# Editing a minibinder against a Virgibacillus IrrE-like protein

The target is an IrrE N-terminal-like domain-containing protein from Virgibacillus.

Target sequence: MLTYTRAEEFVYKLLKYLDIQSPRQLNIENISKQLGIKVQYWNYSSELDCYKGRYVMSLELKETMQEQWQEFAHELCHFFWHEGRQEFIPILFLQLQEWQANNFSYHLSVPTFMLQQIDNASPIVIANTFNVEYEFACHRFEMYRNKLYFQGVYHEHYTIGS

Starting binder: MMTEEEKEQLVESLERQIEKLKKELEKEEKKEDGDDDDDDDDFFGDGMSIHQLKIRIPILKLIVEWVLGA

Co-folded model of the target and the binder:
């Protein structure tokens, strides 16, 4: 069994709470409705607004459905950190959130636990299955391949002391 | 990288928010007891639906776990 990173564990538990078990359920409409996020589109940078507990996510309009889905996944990370009331968060932590949002988008849109169920995964299979761009799928596949490689070679290194 | 003090402050903030949501959930559940009109247009301005409250509380707990493990 693969060792999950913290982002992978978070995504797994989140998707279990949302009862999302298959790639078909990974889409803007399903997730936004369950979380109570109103999604709208505009020509400016994406942002998340909250008024009296109601969230509105304004997504920068993208040319393809794949890009749009990837943009939603990126902005969704900010929803989770906003739930933590970021009044105390220093500027360094906000910069860390942006890095985490990019990493989060790969793992939310192409979750490791679903990817593990695919025999002979490849970028084209990932792109078609998870409705993401080919280049996005290439990067995600590289992340996954590296994980498999390091788990196979890396196993003894990480088991020291833990 | 967050310091241990920053982690503790963030966790305390999240715990307070969890408690506020639990109280709001109890309040919303009482409204159902006294009124079965379930027009859940939450135009009341500050209400989340019972479904949204039940989803958000465990999500905040997941965030606390994530922060404590960092």
């Amino acid at each position: 069994m693969l060792t999950y990173t913290r982002a992978e564990e978070f995504v797994y538990k989140l998707l279990k709470y949302l009862d999302i078990q298959s790639p078909r359920q990974l889409n803007i409409e399903n997730i936004s409705k369950q979380l109570g996020i109103k999604v709208q589109y505009w020509n400016y940078s994406s942002e998340l607004d909250c008024y009296k507990g109601r969230y509105v996510m304004s997504l920068e309009l993208k040319e393809t459905m794949q890009e749009q889905w990837q943009e939603f996944a990126h902005e969704l990370c900010h929803f989770f950190w906003h739930e933590g009331r970021q009044e105390f968060i220093p500027i360094l932590f906000l910069q860390l959130q942006e890095w985490q949002a990019n990493n989060f988008s790969y793992h939310l849109s192409v979750p490791t636990f679903m990817l593990q169920q695919i025999d002979n995964a490849s970028p084209i299979v990932i792109a078609n299955t998870f409705n993401v761009e080919y280049e996005f799928a290439c990067h995600r596949f590289e992340m996954y391949r590296n994980k498999l490689y390091f788990q196979g070679v890396y196993h003894e290194h990480y088991t020291i002391g833990s | 990288m967050m310091t241990e003090e920053e982690k503790e402050q963030l966790v305390e903030s999240l715990e307070r928010q969890i408690e506020k949501l639990k109280k709001e959930l109890e309040k919303e559940e009482k409204k159902e007891d006294g009124d079965d009109d379930d027009d859940d247009d939450d135009f009341f301005g500050d209400g989340m639906s019972i479904h949204q409250l039940k989803i958000r509380i465990p999500i905040l707990k997941l965030i606390v776990e994530w922060v404590l493990g960092a």

Every structure here, and every verdict on whether binding rises, falls or holds, is computed rather than measured.

## Trial 1: M2W

Does the binder edit M2W send binding up, down, or leave it flat?

Prediction: Up. The binder's loop residue M2 rests on target F93, whereas W2 finds no steady partner, and binder G69 loses its backbone hydrogen bond to target R6. These contacts do not explain the gain. W2 is carried forward.

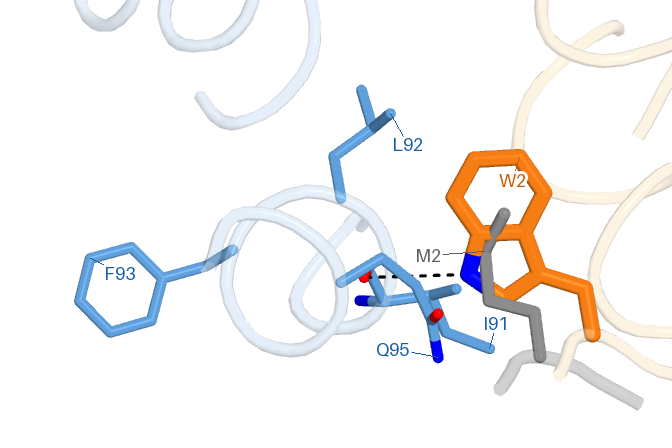
M2W near target L92 and F93, with the old side chain gray, the new one orange and target residues blue. In every panel, a dashed line is a polar contact in that particular model; some don't hold up in repeat predictions, and the text doesn't count them.

## Trial 2: L10K and D42F

Should we expect L10K with D42F to leave binding intact, or change it?

Prediction: Leave it intact. In the binder's first helix, position 10 trades packing against target I89 for a salt bridge to target E83, while binder R56 loses its own bridge to E83. In the loop, D42F gives up a backbone hydrogen bond to target R54. Gains and losses may cancel, and neither edit is kept.

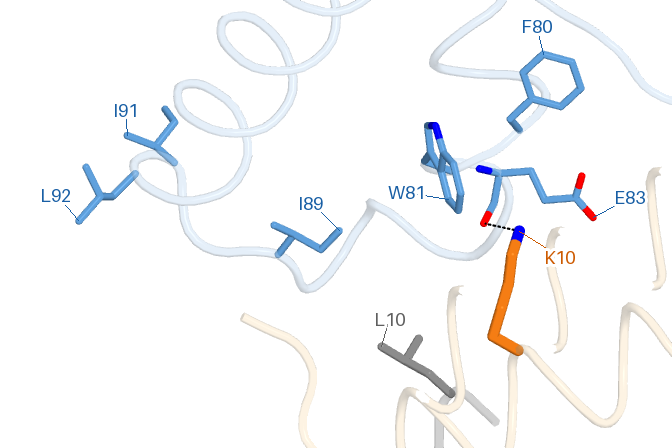
L10K beside target E83 and I89.

## Trial 3: I63Y

After I63Y, does the binder attach better than before?

Prediction: No, it attaches less well. I63, in the binder's second helix, lies against target F10 and F80. With tyrosine, the model cannot place the binder reliably. A large ring with a polar tip probably fits this greasy patch poorly, so I63 stays.

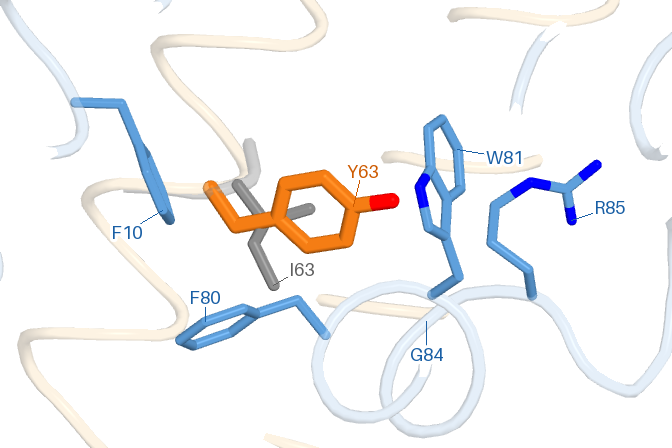
I63Y among target F10, F80 and W81.

## Trial 4: I55H

Up, down, or flat: what does I55H do to binding?

Prediction: Down, steeply. I55, also in the second helix, touches target L18, and histidine leaves the binder's placement uncertain. A polar ring is plausibly a poor partner for leucine. The edit is dropped.

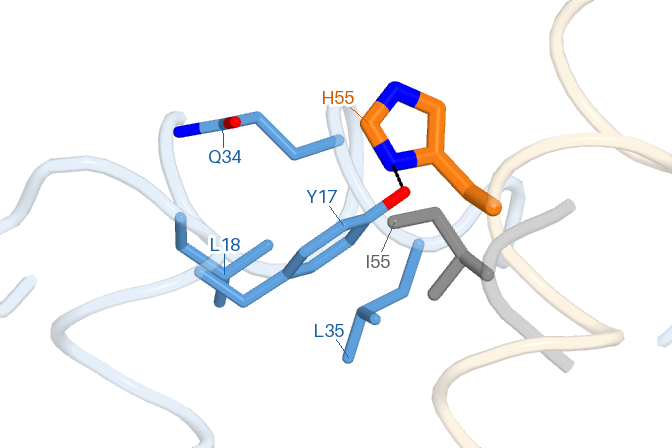
I55H near target Y17, L18 and L35.

## Trial 5: I63L

Will I63L preserve binding, or change it?

Prediction: Change it, for the better. Leucine keeps isoleucine's contacts with target F10 and F80 and adds W81. Elsewhere, binder S13 and Q17 engage target G84 and E83, though binder W66 loses a hydrogen bond to target R6. Leucine is the same size but branches farther from the backbone, which may suit both the helix and the aromatic patch. L63 is kept.

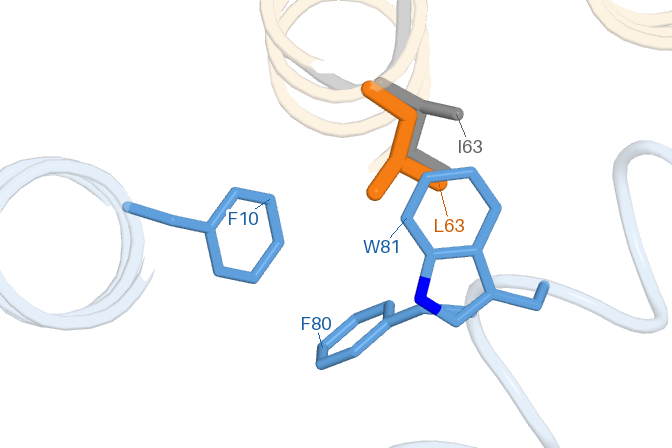
I63L against target F10, F80 and W81.

## Trial 6: Q17R and I55V

With Q17R and I55V, does the binder hold the target better?

Prediction: Yes, it holds better. In the first helix, R17 preserves glutamine's packing against target E83, and its positive charge adds a salt bridge. The smaller V55 still reaches target L18. The bridge is a tempting explanation, but neither edit is tested alone. Both join the best design so far.

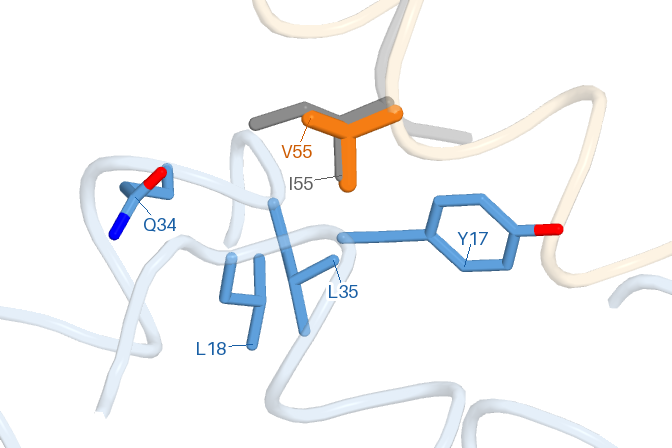
I55V near target L18 and L35.

## Trial 7: P58I and W66Y

Does binding go up, go down, or stay flat with P58I and W66Y?

Prediction: Up. In the second helix, I58 touches target Y17 as proline did, and removing a proline may steady the helix. W66 lies against target R6, A7, F10 and W81. Y66 lets go of F10 but adds W99, Q100, F104 and a backbone hydrogen bond to R6. Either edit could be responsible, and both are kept.

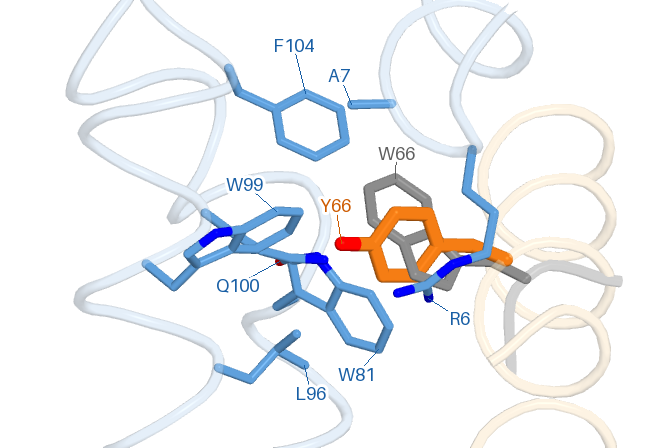
W66Y among target R6, W81, Q100 and F104.

## Trial 8: F44A and Q52E

Should F44A with Q52E alter binding, or leave it intact?

Prediction: Leave it intact. The binder's loop residue F44 only grazes target R54, so alanine has little to lose. In the second helix, E52 stays against target G36 but lacks glutamine's hydrogen bond to the target K33 backbone, which a carboxylate cannot donate. That bond seems dispensable. Neither edit is kept.

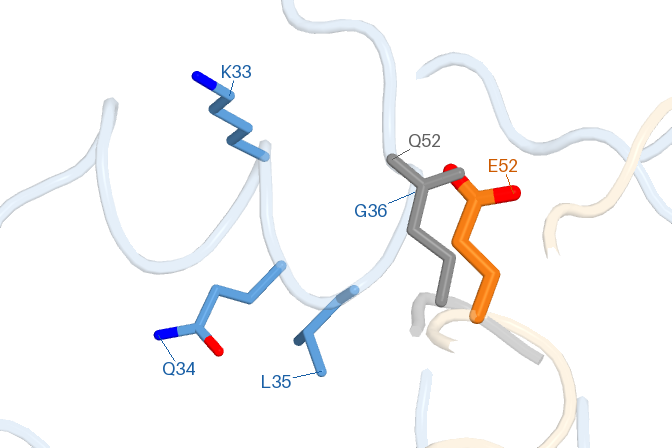
Q52E beside target K33 and G36.

## Trial 9: L62I, L63Y and Y66F

Does the binder attach better after L62I, L63Y and Y66F?

Prediction: No, far less well. The binder shifts on the target, and I62 loses target L14. Y63 leaves the target's F10, F80 and W81 side chains for G84 and a hydrogen bond to the F80 backbone. F66 contacts only target R6 and F10, abandoning W81 and the Q100 region. Tyrosine at 63 is suspect given trial 3, but the blame may be shared. All are discarded.

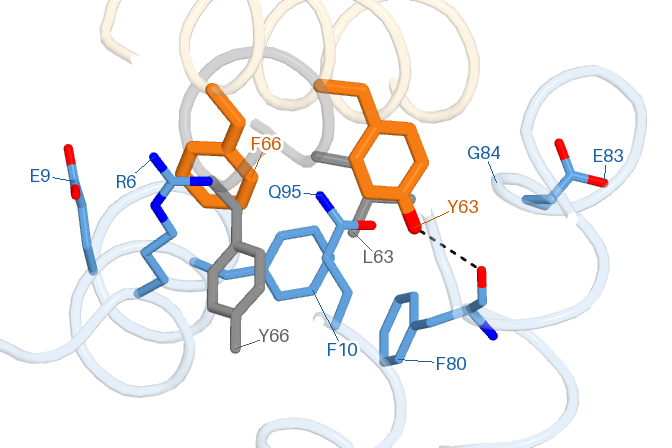
Y66F and L63Y near target R6, F10, F80 and G84.

## Trial 10: K54E

Up, down, or flat: how does K54E affect binding?

Prediction: Flat. Lysine and glutamate alike merely brush target Y17 from the second helix, which probably explains why reversing the charge matters so little. K54 stays.

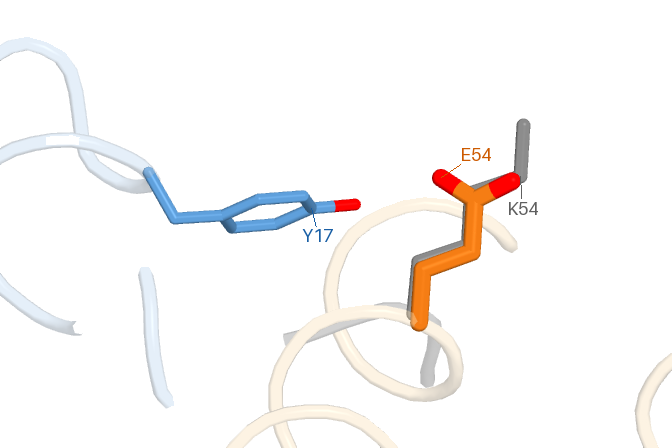
K54E near target Y17.

## Trial 11: F44Q

Would you expect F44Q to change binding, or preserve it?

Prediction: Preserve it. The faint touch on target R54 disappears, and glutamine finds no lasting replacement. This loop side chain appears to contribute little, and the edit is not adopted.

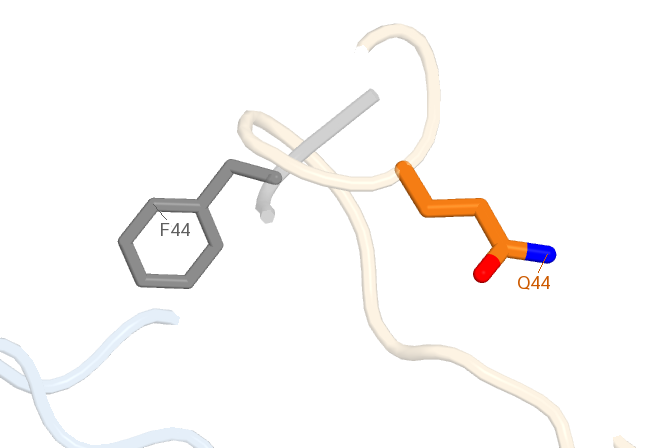
F44Q, with the old binder overlaid on the new pose and no target residue close enough to draw.

## Trial 12: I58D, L62S and E65K

Do I58D, L62S and E65K together make the binder attach better?

Prediction: No, much less well. Beforehand, binder I58 covers target Y17, binder L62 covers target F10, K13 and L14, and binder E65 pairs with target K13. Afterward, no dependable pose emerges. Stripping hydrophobic surface from the second helix and setting lysine opposite lysine could both hurt, but their effects cannot be separated. None is kept.

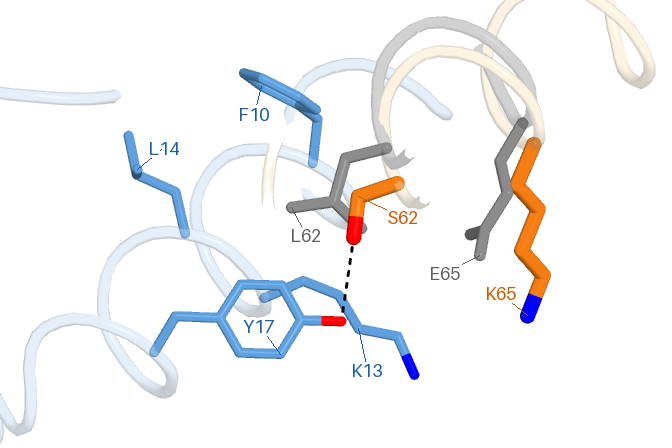
L62S and E65K near target F10, K13 and L14.

## Trial 13: V55W

Does V55W move binding up, down, or neither?

Prediction: Down. Tryptophan retains valine's contacts with target Y17, L18 and L35 and adds a hydrogen bond to the target Q34 backbone. Nearby, binder H51 switches from the Q34 side chain to its backbone, and binder Q52 loses its bond to target K33. Together with I55H, this suggests that a compact aliphatic residue fits better than a ring. V55 stays.

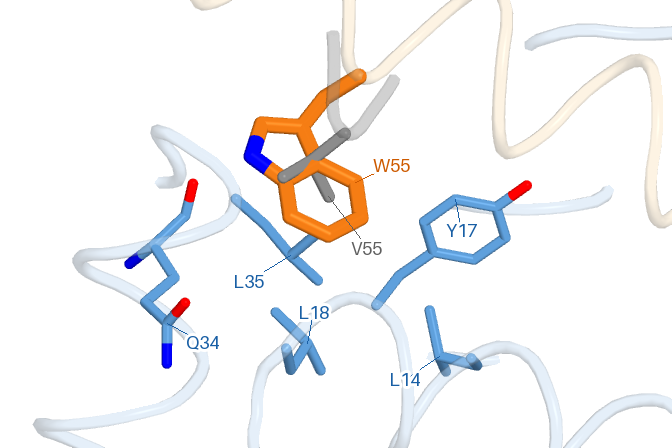
V55W among target Y17, L18, Q34 and L35.

## Trial 14: G47A and I58M

Will binding stay intact with G47A and I58M, or change?

Prediction: Stay intact. In the loop, G47A loses only a glancing contact with target R54. M58 covers target Y17 as isoleucine does, so either hydrophobic side chain seems adequate. Neither edit is carried forward.

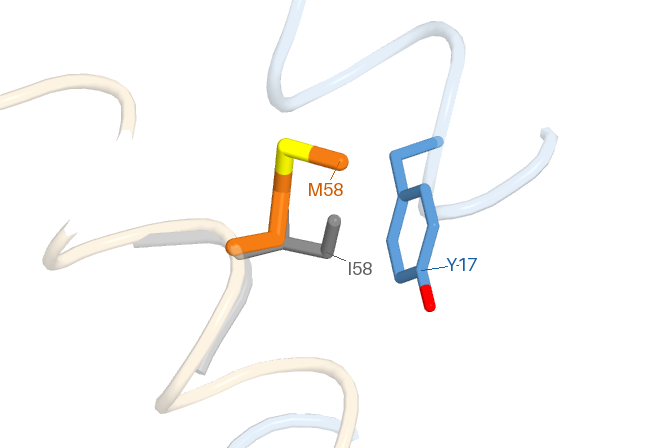
I58M against target Y17.

## Trial 15: F44R, R56H and E65D

After F44R, R56H and E65D, is attachment any better?

Prediction: No, about as before. R44 has no steady partner. In the second helix, H56 keeps arginine's packing on target Y55 and F79, moves its backbone partner from target G53 to L35, and adds packing and a hydrogen bond with target E83. The shorter D65 loses the salt bridge to target K13, perhaps offsetting a gain. The best design so far is unchanged.

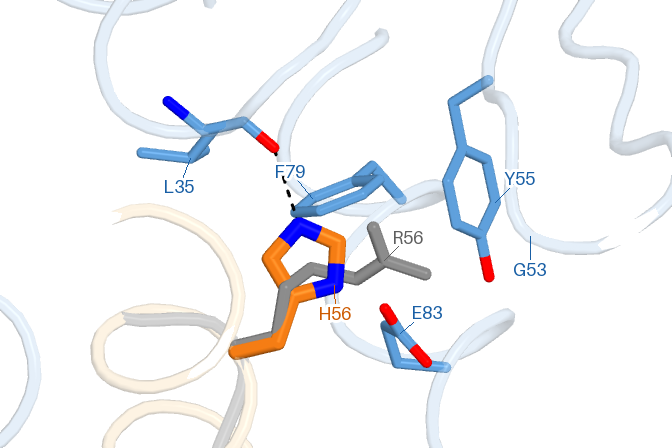
R56H among target L35, Y55, F79 and E83.

## Trial 16: F43M and F44Y

Up, down, or flat for F43M with F44Y?

Prediction: Flat. Binder position 43 has no steady contact before or after, and Y44 loses the faint touch on target R54. This stretch of loop again looks peripheral, and both edits are set aside.

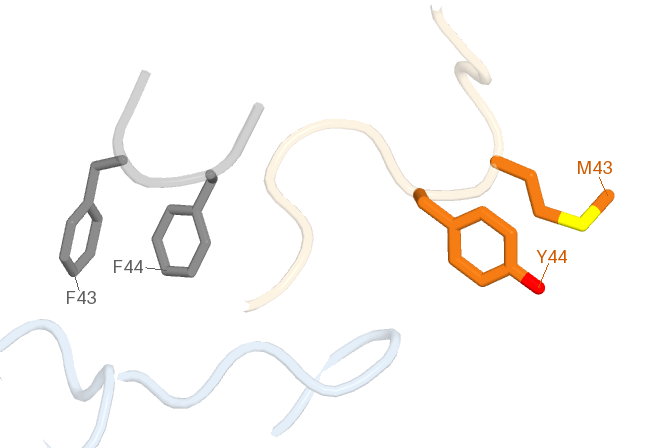
F44Y and F43M, with the old binder overlaid on the new pose and no target residue close enough to draw.

## Trial 17: L10I, M48L and R56H

Should we expect L10I, M48L and R56H to preserve binding, or change it?

Prediction: Change it, for the better. I10 meets target F93, as leucine did. In the loop, M48 grazes target G53, and L48 extends that light touch to L35 and G36. H56 makes the same contacts as in trial 15, including the hydrogen bond to target E83, this time with binder E65 still in place. No single edit can claim the gain, and all are kept.

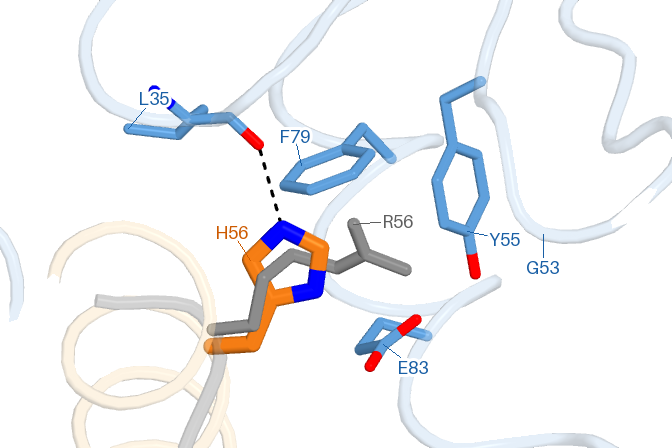
R56H beside target L35, Y55, F79 and E83.

## The resulting design

The best design overall carries M2W, L10I, Q17R, M48L, I55V, R56H, P58I, I63L and W66Y. It is predicted to bind far better than the starting binder, and its interface is modelled with confidence. Binder W2, initially without a partner, now rests against target W81, F93, L96 and Q100.

Final sequence: MWTEEEKEQIVESLERRIEKLKKELEKEEKKEDGDDDDDDDDFFGDGLSIHQLKVHIIILKLLVEYVLGA

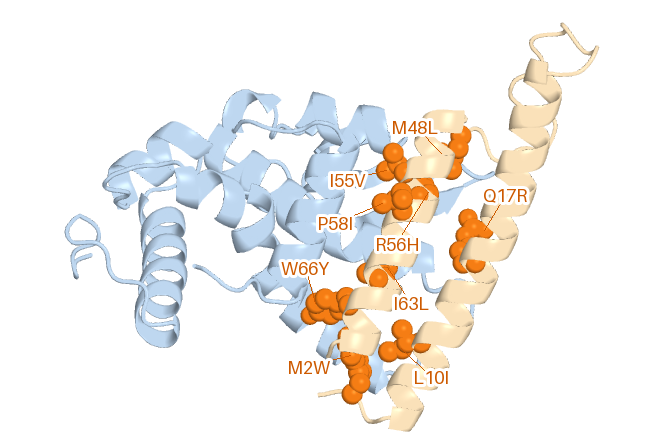
The final complex, with the target pale blue, the binder pale orange and side chains that differ from the start shown as orange spheres.

## What does this target want from a binder?

The predictions favor a second helix with a well-fitted hydrophobic face. That means compact valine at binder position 55 against target Y17, L18 and L35, and isoleucine or methionine at 58 against target Y17. Binder I59, L62 and L63 cover the patch formed by target F10, L14, F80 and W81, while binder Y66 reaches target R6, Q100 and F104. Toward the binder's N-terminus, tryptophan at 2 and an aliphatic residue at 10 cover target F93.

Around this core, the favored design offers polar partners: binder R17 and H56 for target E83, and binder E65 for target K13. None of these is tested alone. Binder positions 43, 44, 47 and 54 appear tolerant.

The predictions argue against tyrosine at binder position 63, histidine or tryptophan at 55, and the combination of polar residues at 58 and 62 with a positive charge at 65.